How does an antibody grip a surface where opposite charges sit side by side, mixed in with aromatic rings? That is the problem posed by this site on a PemK-like protein from Oscillospiraceae. A charge placed to attract one side chain may repel its neighbour, and covering a ring may mean burying a polar group.

Here is the target: MKIWEIWFAKFPFEEDPSIEKERPVIILNVDPLEVLSVKVTSHKIRNEDEYDIAIEHWQEAGLRKPSVARISKAMFLDNNKFEYKIGTLHDDDKVSIFTKYKEYIERNN

And here is the starting antibody Fv: VH: EVQLVESGGGLVQPKGSLKLSCAASGFTFSNLPMNWVRQAPGKGLEWVARISTPNAEHVTYYADSVKDRFTISRDDSQSMLYLQMNNLKTEDTAMYYCVRHPYDYWGQGTSVTVSS VL: DIQMTQSPASLSASVGETVTITCRASGNIDDDLAWFQQKQGKSPQLLVYNADSLEDGVPSRFSGSGSGTQYSLKINSLQPEDFGSYYCQHSFIDPYTFGGGTKLEIK

Computed backbone of the complex, before any changes:
Amino acid sequence: MKIWEIWFAKFPFEEDPSIEKERPVIILNVDPLEVLSVKVTSHKIRNEDEYDIAIEHWQEAGLRKPSVARISKAMFLDNNKFEYKIGTLHDDDKVSIFTKYKEYIERNN
Amino acid sequence: EVQLVESGGGLVQPKGSLKLSCAASGFTFSNLPMNWVRQAPGKGLEWVARISTPNAEHVTYYADSVKDRFTISRDDSQSMLYLQMNNLKTEDTAMYYCVRHPYDYWGQGTSVTVSS
Amino acid sequence: DIQMTQSPASLSASVGETVTITCRASGNIDDDLAWFQQKQGKSPQLLVYNADSLEDGVPSRFSGSGSGTQYSLKINSLQPEDFGSYYCQHSFIDPYTFGGGTKLEIK
């Protein structure tokens, strides 16, 4: 696993976090024991999610549908949660997502 | 071209054993979870077992009807999926399909008949 | 476990008719639903994934819809090659269970 890769992984379900469903996630950092991951969803950007950002080059990244990175749901996942690699973010999306992630961390730090 | 070719089916007596194989080609086998799905003659589809990828430590999942009797396994270096079936019952009689995640490709199936 | 209840179990229709097959989940499956077609003596084939997305090569007369616990497959203007069995399957949480199937026959 490398930074900017998109993987299919077990991720807590937003409506009921005791349930884990498999979904695409973006890798933002890889540590020996855990991986910083950002939720990817095909649902529309929500008004209450000010850190949602569209993945403009979703098809080139290997996603099957127009997709959103939900920065506010970034979390550390254990290595055993990752099922398979979908692809890698396009360079333009790396920039936009990284910028949004920095904003989120600075405001919530 | 994605191909999944099952083998190892046949006629077996109750309480007997059988090992099914599935040869995969046309994709990176180690990147995807794999499933066995069965269909009894004239009946619907029944999920049997799933095995995850190496990154998920090959975690296995089983239908209650086969738990403790069947063992799913994979050899990623040879792109092979297996189903070891022990203590077979007549209700295990079915066509067994090899299926890759996300269920977009199915093999042609291998027939298993459990009869006295 | 989430159970999938599929209806009708069987359906007779004429070429050119429009039919709808339904699938009810025992709990929310968040659009993680697929539809499969199985022709006599053949392996199942994926038609629809994520409730409403058509698999490549599937004719546009097929459409999926629904949300939450209720989902449907609609087939407009039936063709002779559409007769066979249809199954739904959820992929929300383990185990990924199938519906009981719908056999679509020529009237």

The structures and outcomes that follow come from a structural model, so take them as plausible predictions that no experiment has checked. Binder residues carry H: or L: for the heavy or light chain, and target residues have no prefix. Numbering runs sequentially along each chain, without an antibody scheme.

At the outset, the heavy chain lies against Trp7, Glu83 and Tyr84. The light chain covers Phe13 and Ile19 and pairs acidic residues with Lys21, Arg64 and Lys65. Each candidate is compared with the incumbent, the best design so far.

We begin with H:T53V/L:Y49F, which is predicted to be neutral. Both substitutions remove a hydroxyl. In CDR-H2, H:Thr53 hydrogen-bonds to the backbone of Glu83, whereas valine rests against Tyr84. At framework position L:49, phenylalanine lies against Arg64 just as tyrosine does. New packing may offset the lost bond, and the starting design stays.

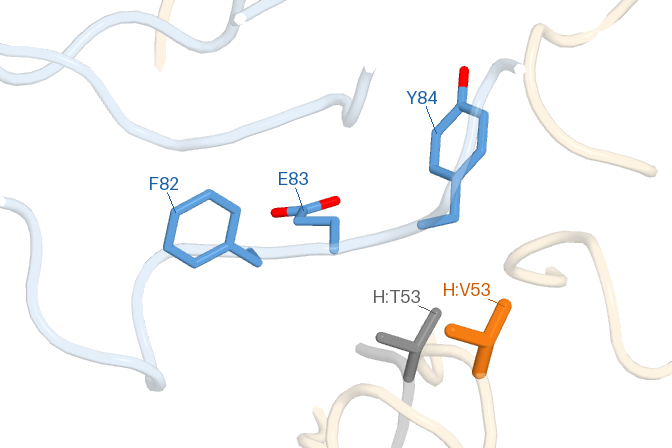
H:T53V near Phe82, Glu83 and Tyr84, with the old side chain gray, the new one orange and target residues blue. Dashes in these pictures mark polar contacts in a single prediction; some don't hold up in repeat predictions, and the text doesn't count them.

H:N31Q/H:H58Y gives a predicted gain and becomes the incumbent. Position H:31 in CDR-H1 only grazes Glu83 and Tyr84 with either amide, and H:58 in CDR-H2 has no lasting target contact with either ring. The contacts explain neither the gain nor which substitution supplies it.

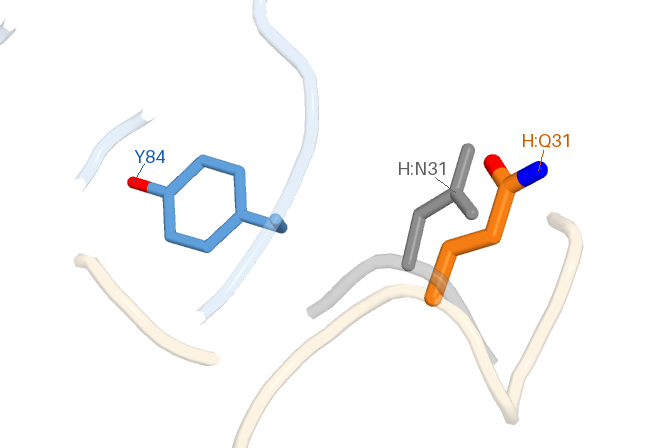
H:N31Q beside Tyr84.

With H:T53Q/L:Y96L, we get a large predicted loss. The incumbent has the H:Thr53 bond to the Glu83 backbone and a marginal contact between L:Tyr96 in CDR-L3 and Glu22. The candidate cannot be placed confidently on the target. Perhaps glutamine is too long where the compact threonine and valine fit, but the missing tyrosine could equally be responsible.

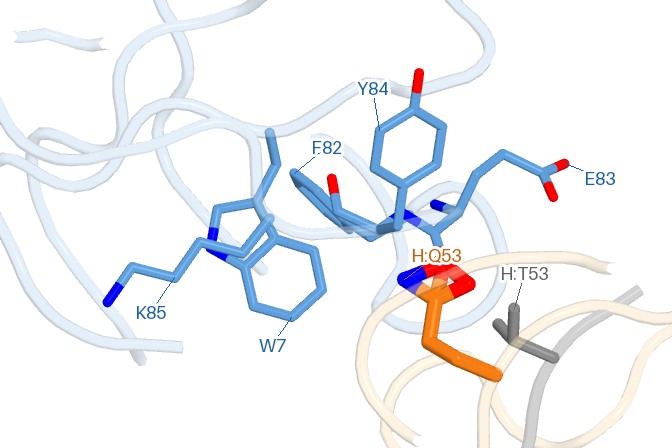
H:T53Q among Trp7, Phe82, Glu83 and Tyr84.

H:S52R/L:D94N is predicted to be deleterious. H:Ser52 in CDR-H2 only brushes Glu83; arginine forms a salt bridge with it but also presses against the positive Lys10. In CDR-L3, L:Asn94 gives up the aspartate's faint contact with Lys10. Although H:Arg50 and H:His101 gain interactions, repulsion from the lysine may outweigh them.

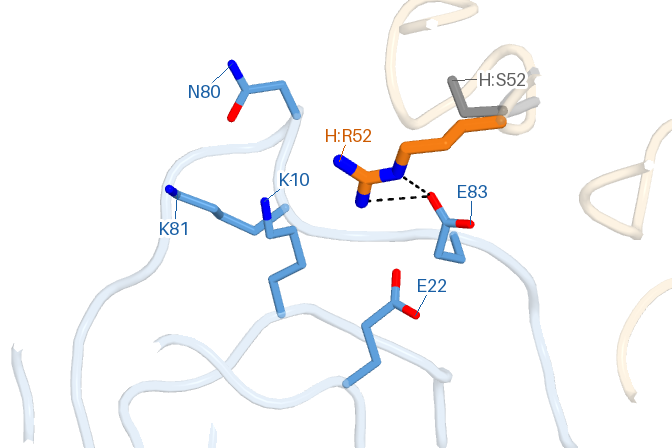
H:S52R with Lys10, Glu22 and Glu83.

For H:E57M/L:D31R, the predicted loss is large. H:Glu57 in CDR-H2 rests on Asn80, and methionine lets that contact go. Position L:31 in CDR-L1 skims His43 with either charge. Elsewhere, H:Asn55 loses its bond to the Phe82 backbone and L:Asp94 comes close to the like-charged Glu22, suggesting a wider disturbance.

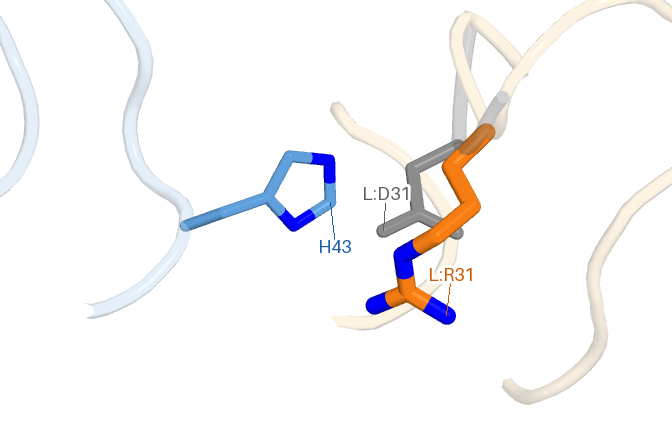
L:D31R next to His43.

The single substitution H:H101F is predicted to be deleterious. This CDR-H3 histidine lies against Tyr84. Phenylalanine keeps that contact and adds Phe8, while H:Arg50 gains a salt bridge to Glu22. More contact, then, need not mean a better design. With Glu22 and the Tyr84 hydroxyl nearby, I infer that this position prefers a ring that can hydrogen-bond.

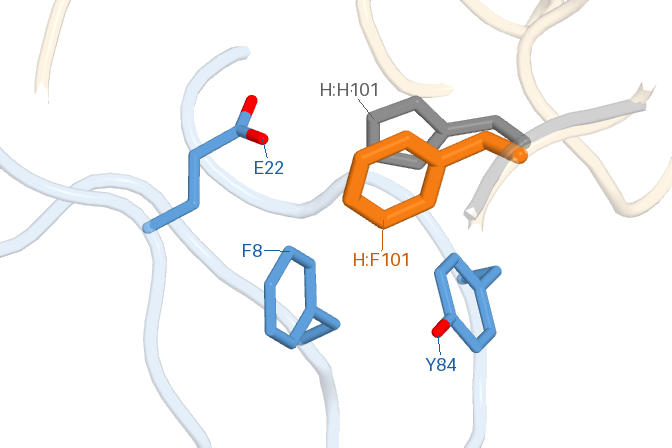
H:H101F with Phe8, Glu22 and Tyr84.

L:S53G is predicted to be beneficial, and we carry it forward. The CDR-L2 serine makes only glancing contact with Lys65 in the incumbent, and glycine makes no persistent contact. Nearby, however, L:Asn50 gains a backbone hydrogen bond to Lys65. Glycine's small size and conformational freedom may let the loop settle around the lysine.

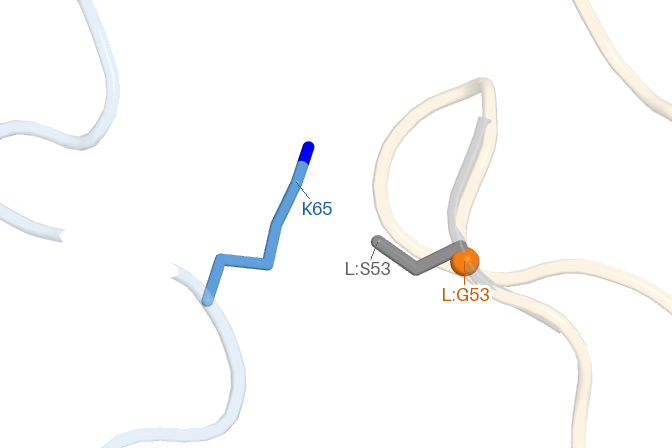
L:S53G near Lys65.

H:H101I brings a predicted loss. Isoleucine sits against Tyr84 as histidine does, but the hydrogen bond from L:Tyr96 to Glu22 disappears. Both an aromatic and an aliphatic replacement fall short here, which supports the idea that histidine's polarity matters.

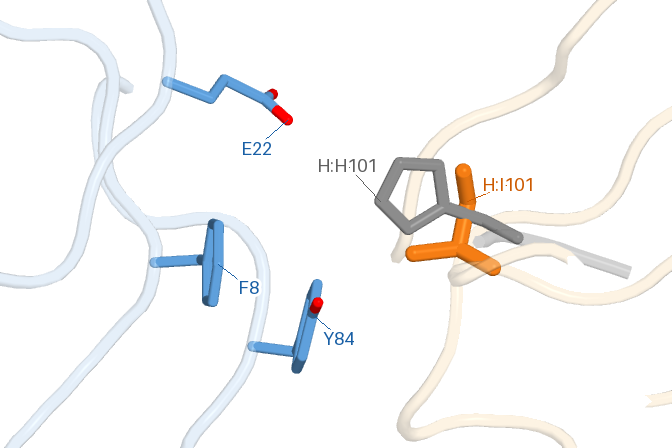
H:H101I with Phe8, Glu22 and Tyr84.

L:Y49W comes out neutral in the prediction, so tyrosine stays. The larger ring keeps the contact with Arg64 and extends to Lys65, while the hydrogen bond to His43 passes from L:Asp30 to L:Asp31. Aromatic faces suit arginine's flat, positive group, and any of the three rings seen here appears to serve.

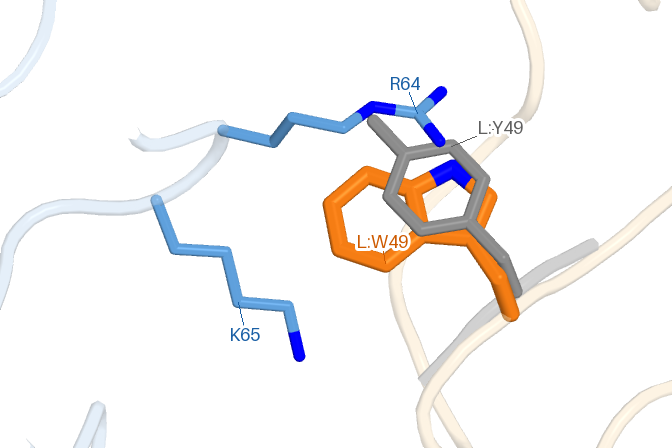
L:Y49W against Arg64 and Lys65.

H:P102E/L:Y49N is predicted to be strongly deleterious. H:Pro102 in CDR-H3 hardly reaches Arg64, whereas glutamate forms a salt bridge with it and hydrogen-bonds to Tyr84. H:Asp104 also pairs with Arg64. But L:Asn49 abandons that arginine and only grazes Lys65. The new salt bridges apparently cannot repay losing the aromatic ring, the proline's rigidity, or both.

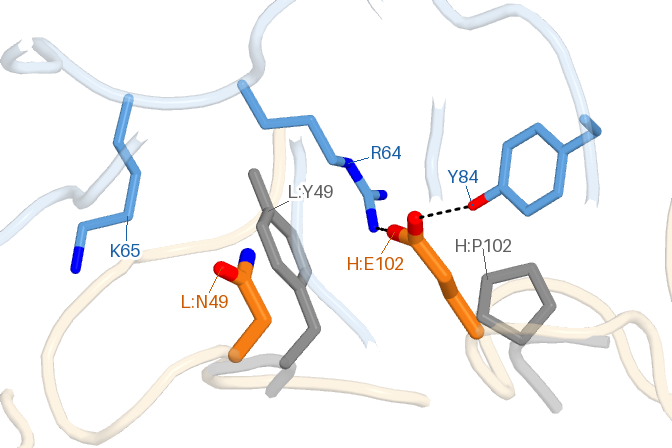
H:P102E/L:Y49N with Arg64, Lys65 and Tyr84.

A large predicted loss accompanies H:N55T/L:F92R. H:Asn55 in CDR-H2 touches Trp7 and bonds to the backbones of Asn79 and Phe82; threonine touches Met1 and Trp7 but makes neither bond. L:Phe92 in CDR-L3 covers Phe13, Ile19 and Lys21; arginine drops Ile19 and puts a positive charge beside Lys21. L:Asp30 also loses Phe13 and its salt bridges to Lys21 and Arg23. Either substitution could be costly.

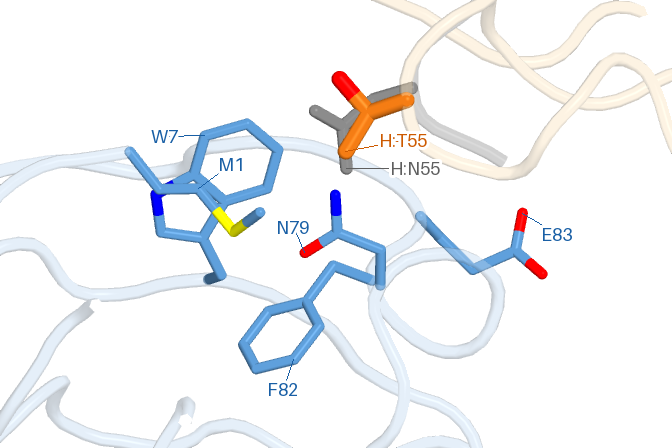
H:N55T with Met1, Trp7, Asn79 and Phe82.

The conservative L:E55D is predicted to be deleterious. L:Glu55 in CDR-L2 forms a salt bridge with Arg64, while aspartate makes no stable target contact, and the L:Asp30 bond to His43 goes too. The charge is the same, but one methylene fewer seems to leave it out of reach.

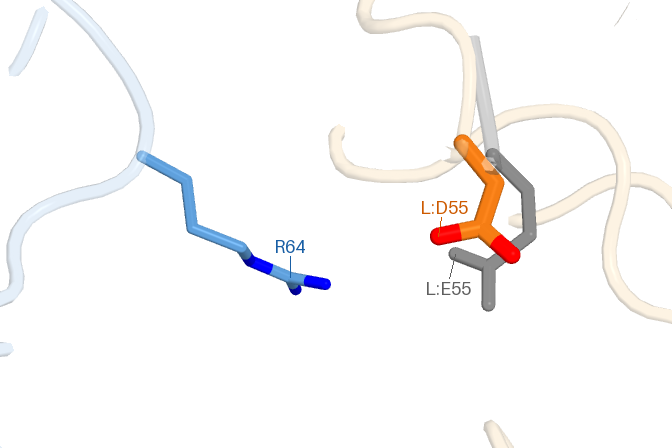
L:E55D near Arg64.

H:E57M/L:Y49A yields a predicted loss. Methionine weakens the glutamate's contact with Asn80, and alanine merely brushes Arg64 and Lys65 where tyrosine lay against the arginine. H:Asp104 gains a salt bridge to Arg64, which again seems a poor exchange for the ring, though methionine may share the blame.

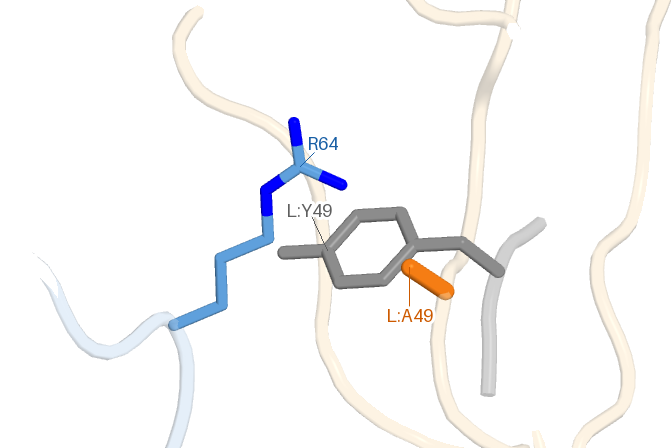
L:Y49A beside Arg64.

For L:D30P/L:Y49R, the prediction is a large loss. L:Asp30 in CDR-L1 touches Phe13, pairs with Lys21 and Arg23, and hydrogen-bonds to His43. Proline keeps none of this, and L:Phe92 slips off Ile19. L:Arg49 still lies against Arg64, but now with like charge. Both changes plausibly work against these basic patches.

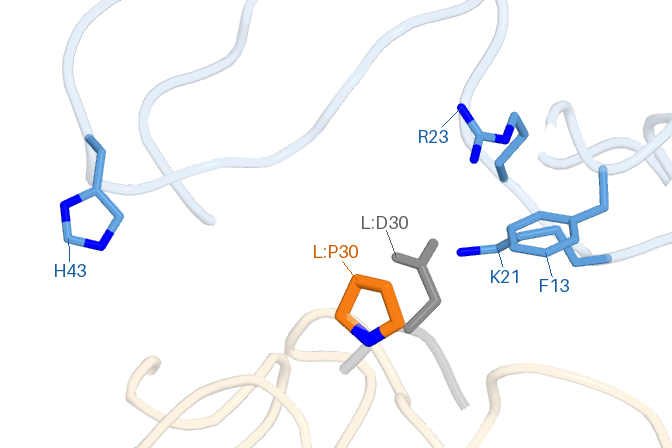
L:D30P with Phe13, Lys21, Arg23 and His43.

L:S91T/L:D94P produces a predicted gain and takes over as the incumbent. Neither new CDR-L3 residue holds a contact with the target; the serine had none, and the aspartate only grazed Lys10. Yet H:Arg50 gains salt bridges to Glu22 and Glu83, and H:Ser52 bonds to Glu83, while L:Tyr96 loses its bond to Glu22. The pair may reshape the loop to help the heavy chain seat. Charge removal alone is a doubtful explanation, since L:D94N was part of a losing candidate.

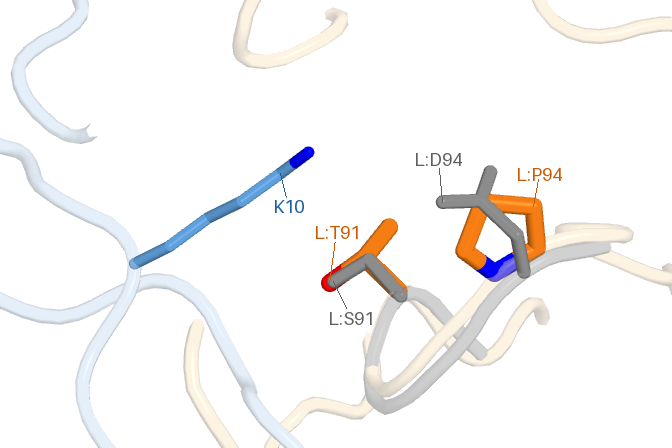
L:D94P/L:S91T with Lys10.

H:S52D/L:Y49K is predicted to be deleterious. Aspartate trades the serine's hydrogen bond to Glu83 for a salt bridge with Lys10, but sits near the negative Glu22 and Glu83, and H:Thr53 loses bonds to Glu83. Lysine replaces a tyrosine that touches Arg64 and Lys65 and bonds to the Arg64 backbone, setting positive against positive. At H:52, either charge meets a repelling neighbour, though neither is tested alone.

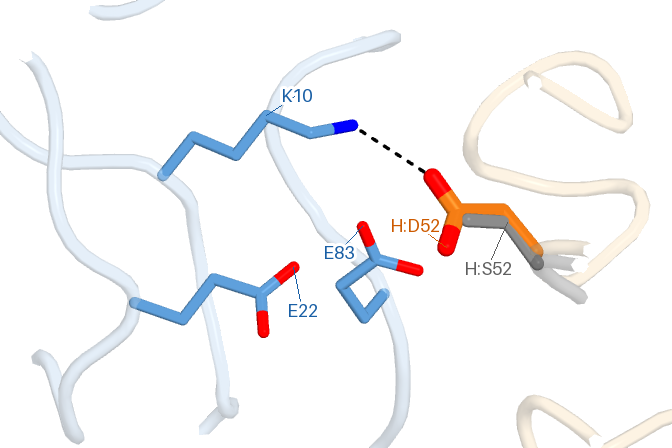
H:S52D among Lys10, Glu22 and Glu83.

The best design overall carries H:N31Q/H:H58Y/L:S53G/L:S91T/L:D94P. It shows a large predicted gain over the start, with a confidently modelled interface.

Here is its sequence: VH: EVQLVESGGGLVQPKGSLKLSCAASGFTFSQLPMNWVRQAPGKGLEWVARISTPNAEYVTYYADSVKDRFTISRDDSQSMLYLQMNNLKTEDTAMYYCVRHPYDYWGQGTSVTVSS VL: DIQMTQSPASLSASVGETVTITCRASGNIDDDLAWFQQKQGKSPQLLVYNADGLEDGVPSRFSGSGSGTQYSLKINSLQPEDFGSYYCQHTFIPPYTFGGGTKLEIK

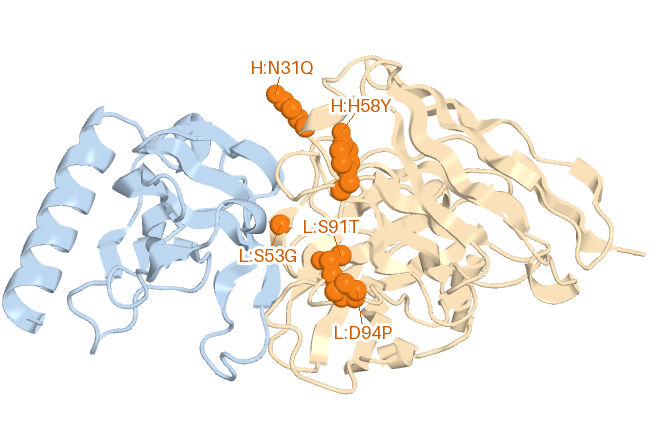
The final complex, with the target pale blue, the binder pale orange and side chains that differ from the start as orange spheres.

So what does this target want? On its basic patches, the predictions favor acids that can reach their partners: L:Asp30 and L:Asp32 at Lys21, L:Asp52 at Lys65, and the full length of L:Glu55 at Arg64. They favor an aromatic ring at L:49 against Arg64, L:Phe92 over Phe13 and Ile19, and the polar ring of H:His101 against Phe8 and Tyr84. Around Glu83, the modelled interface uses H:Arg50 with small, neutral hydrogen-bonding residues at H:52 and H:53, while H:Asn55 meets Trp7 and H:Glu57 meets Asn80.

The predictions argue against positive charges facing Lys21 or Arg64, either charge at H:52, and purely hydrophobic residues at H:101, though the evidence against those charges comes from paired substitutions. They favor keeping the main contacts and adjusting nearby loop positions, such as glycine at L:53 or the threonine and proline pair in CDR-L3, that hardly touch the target themselves.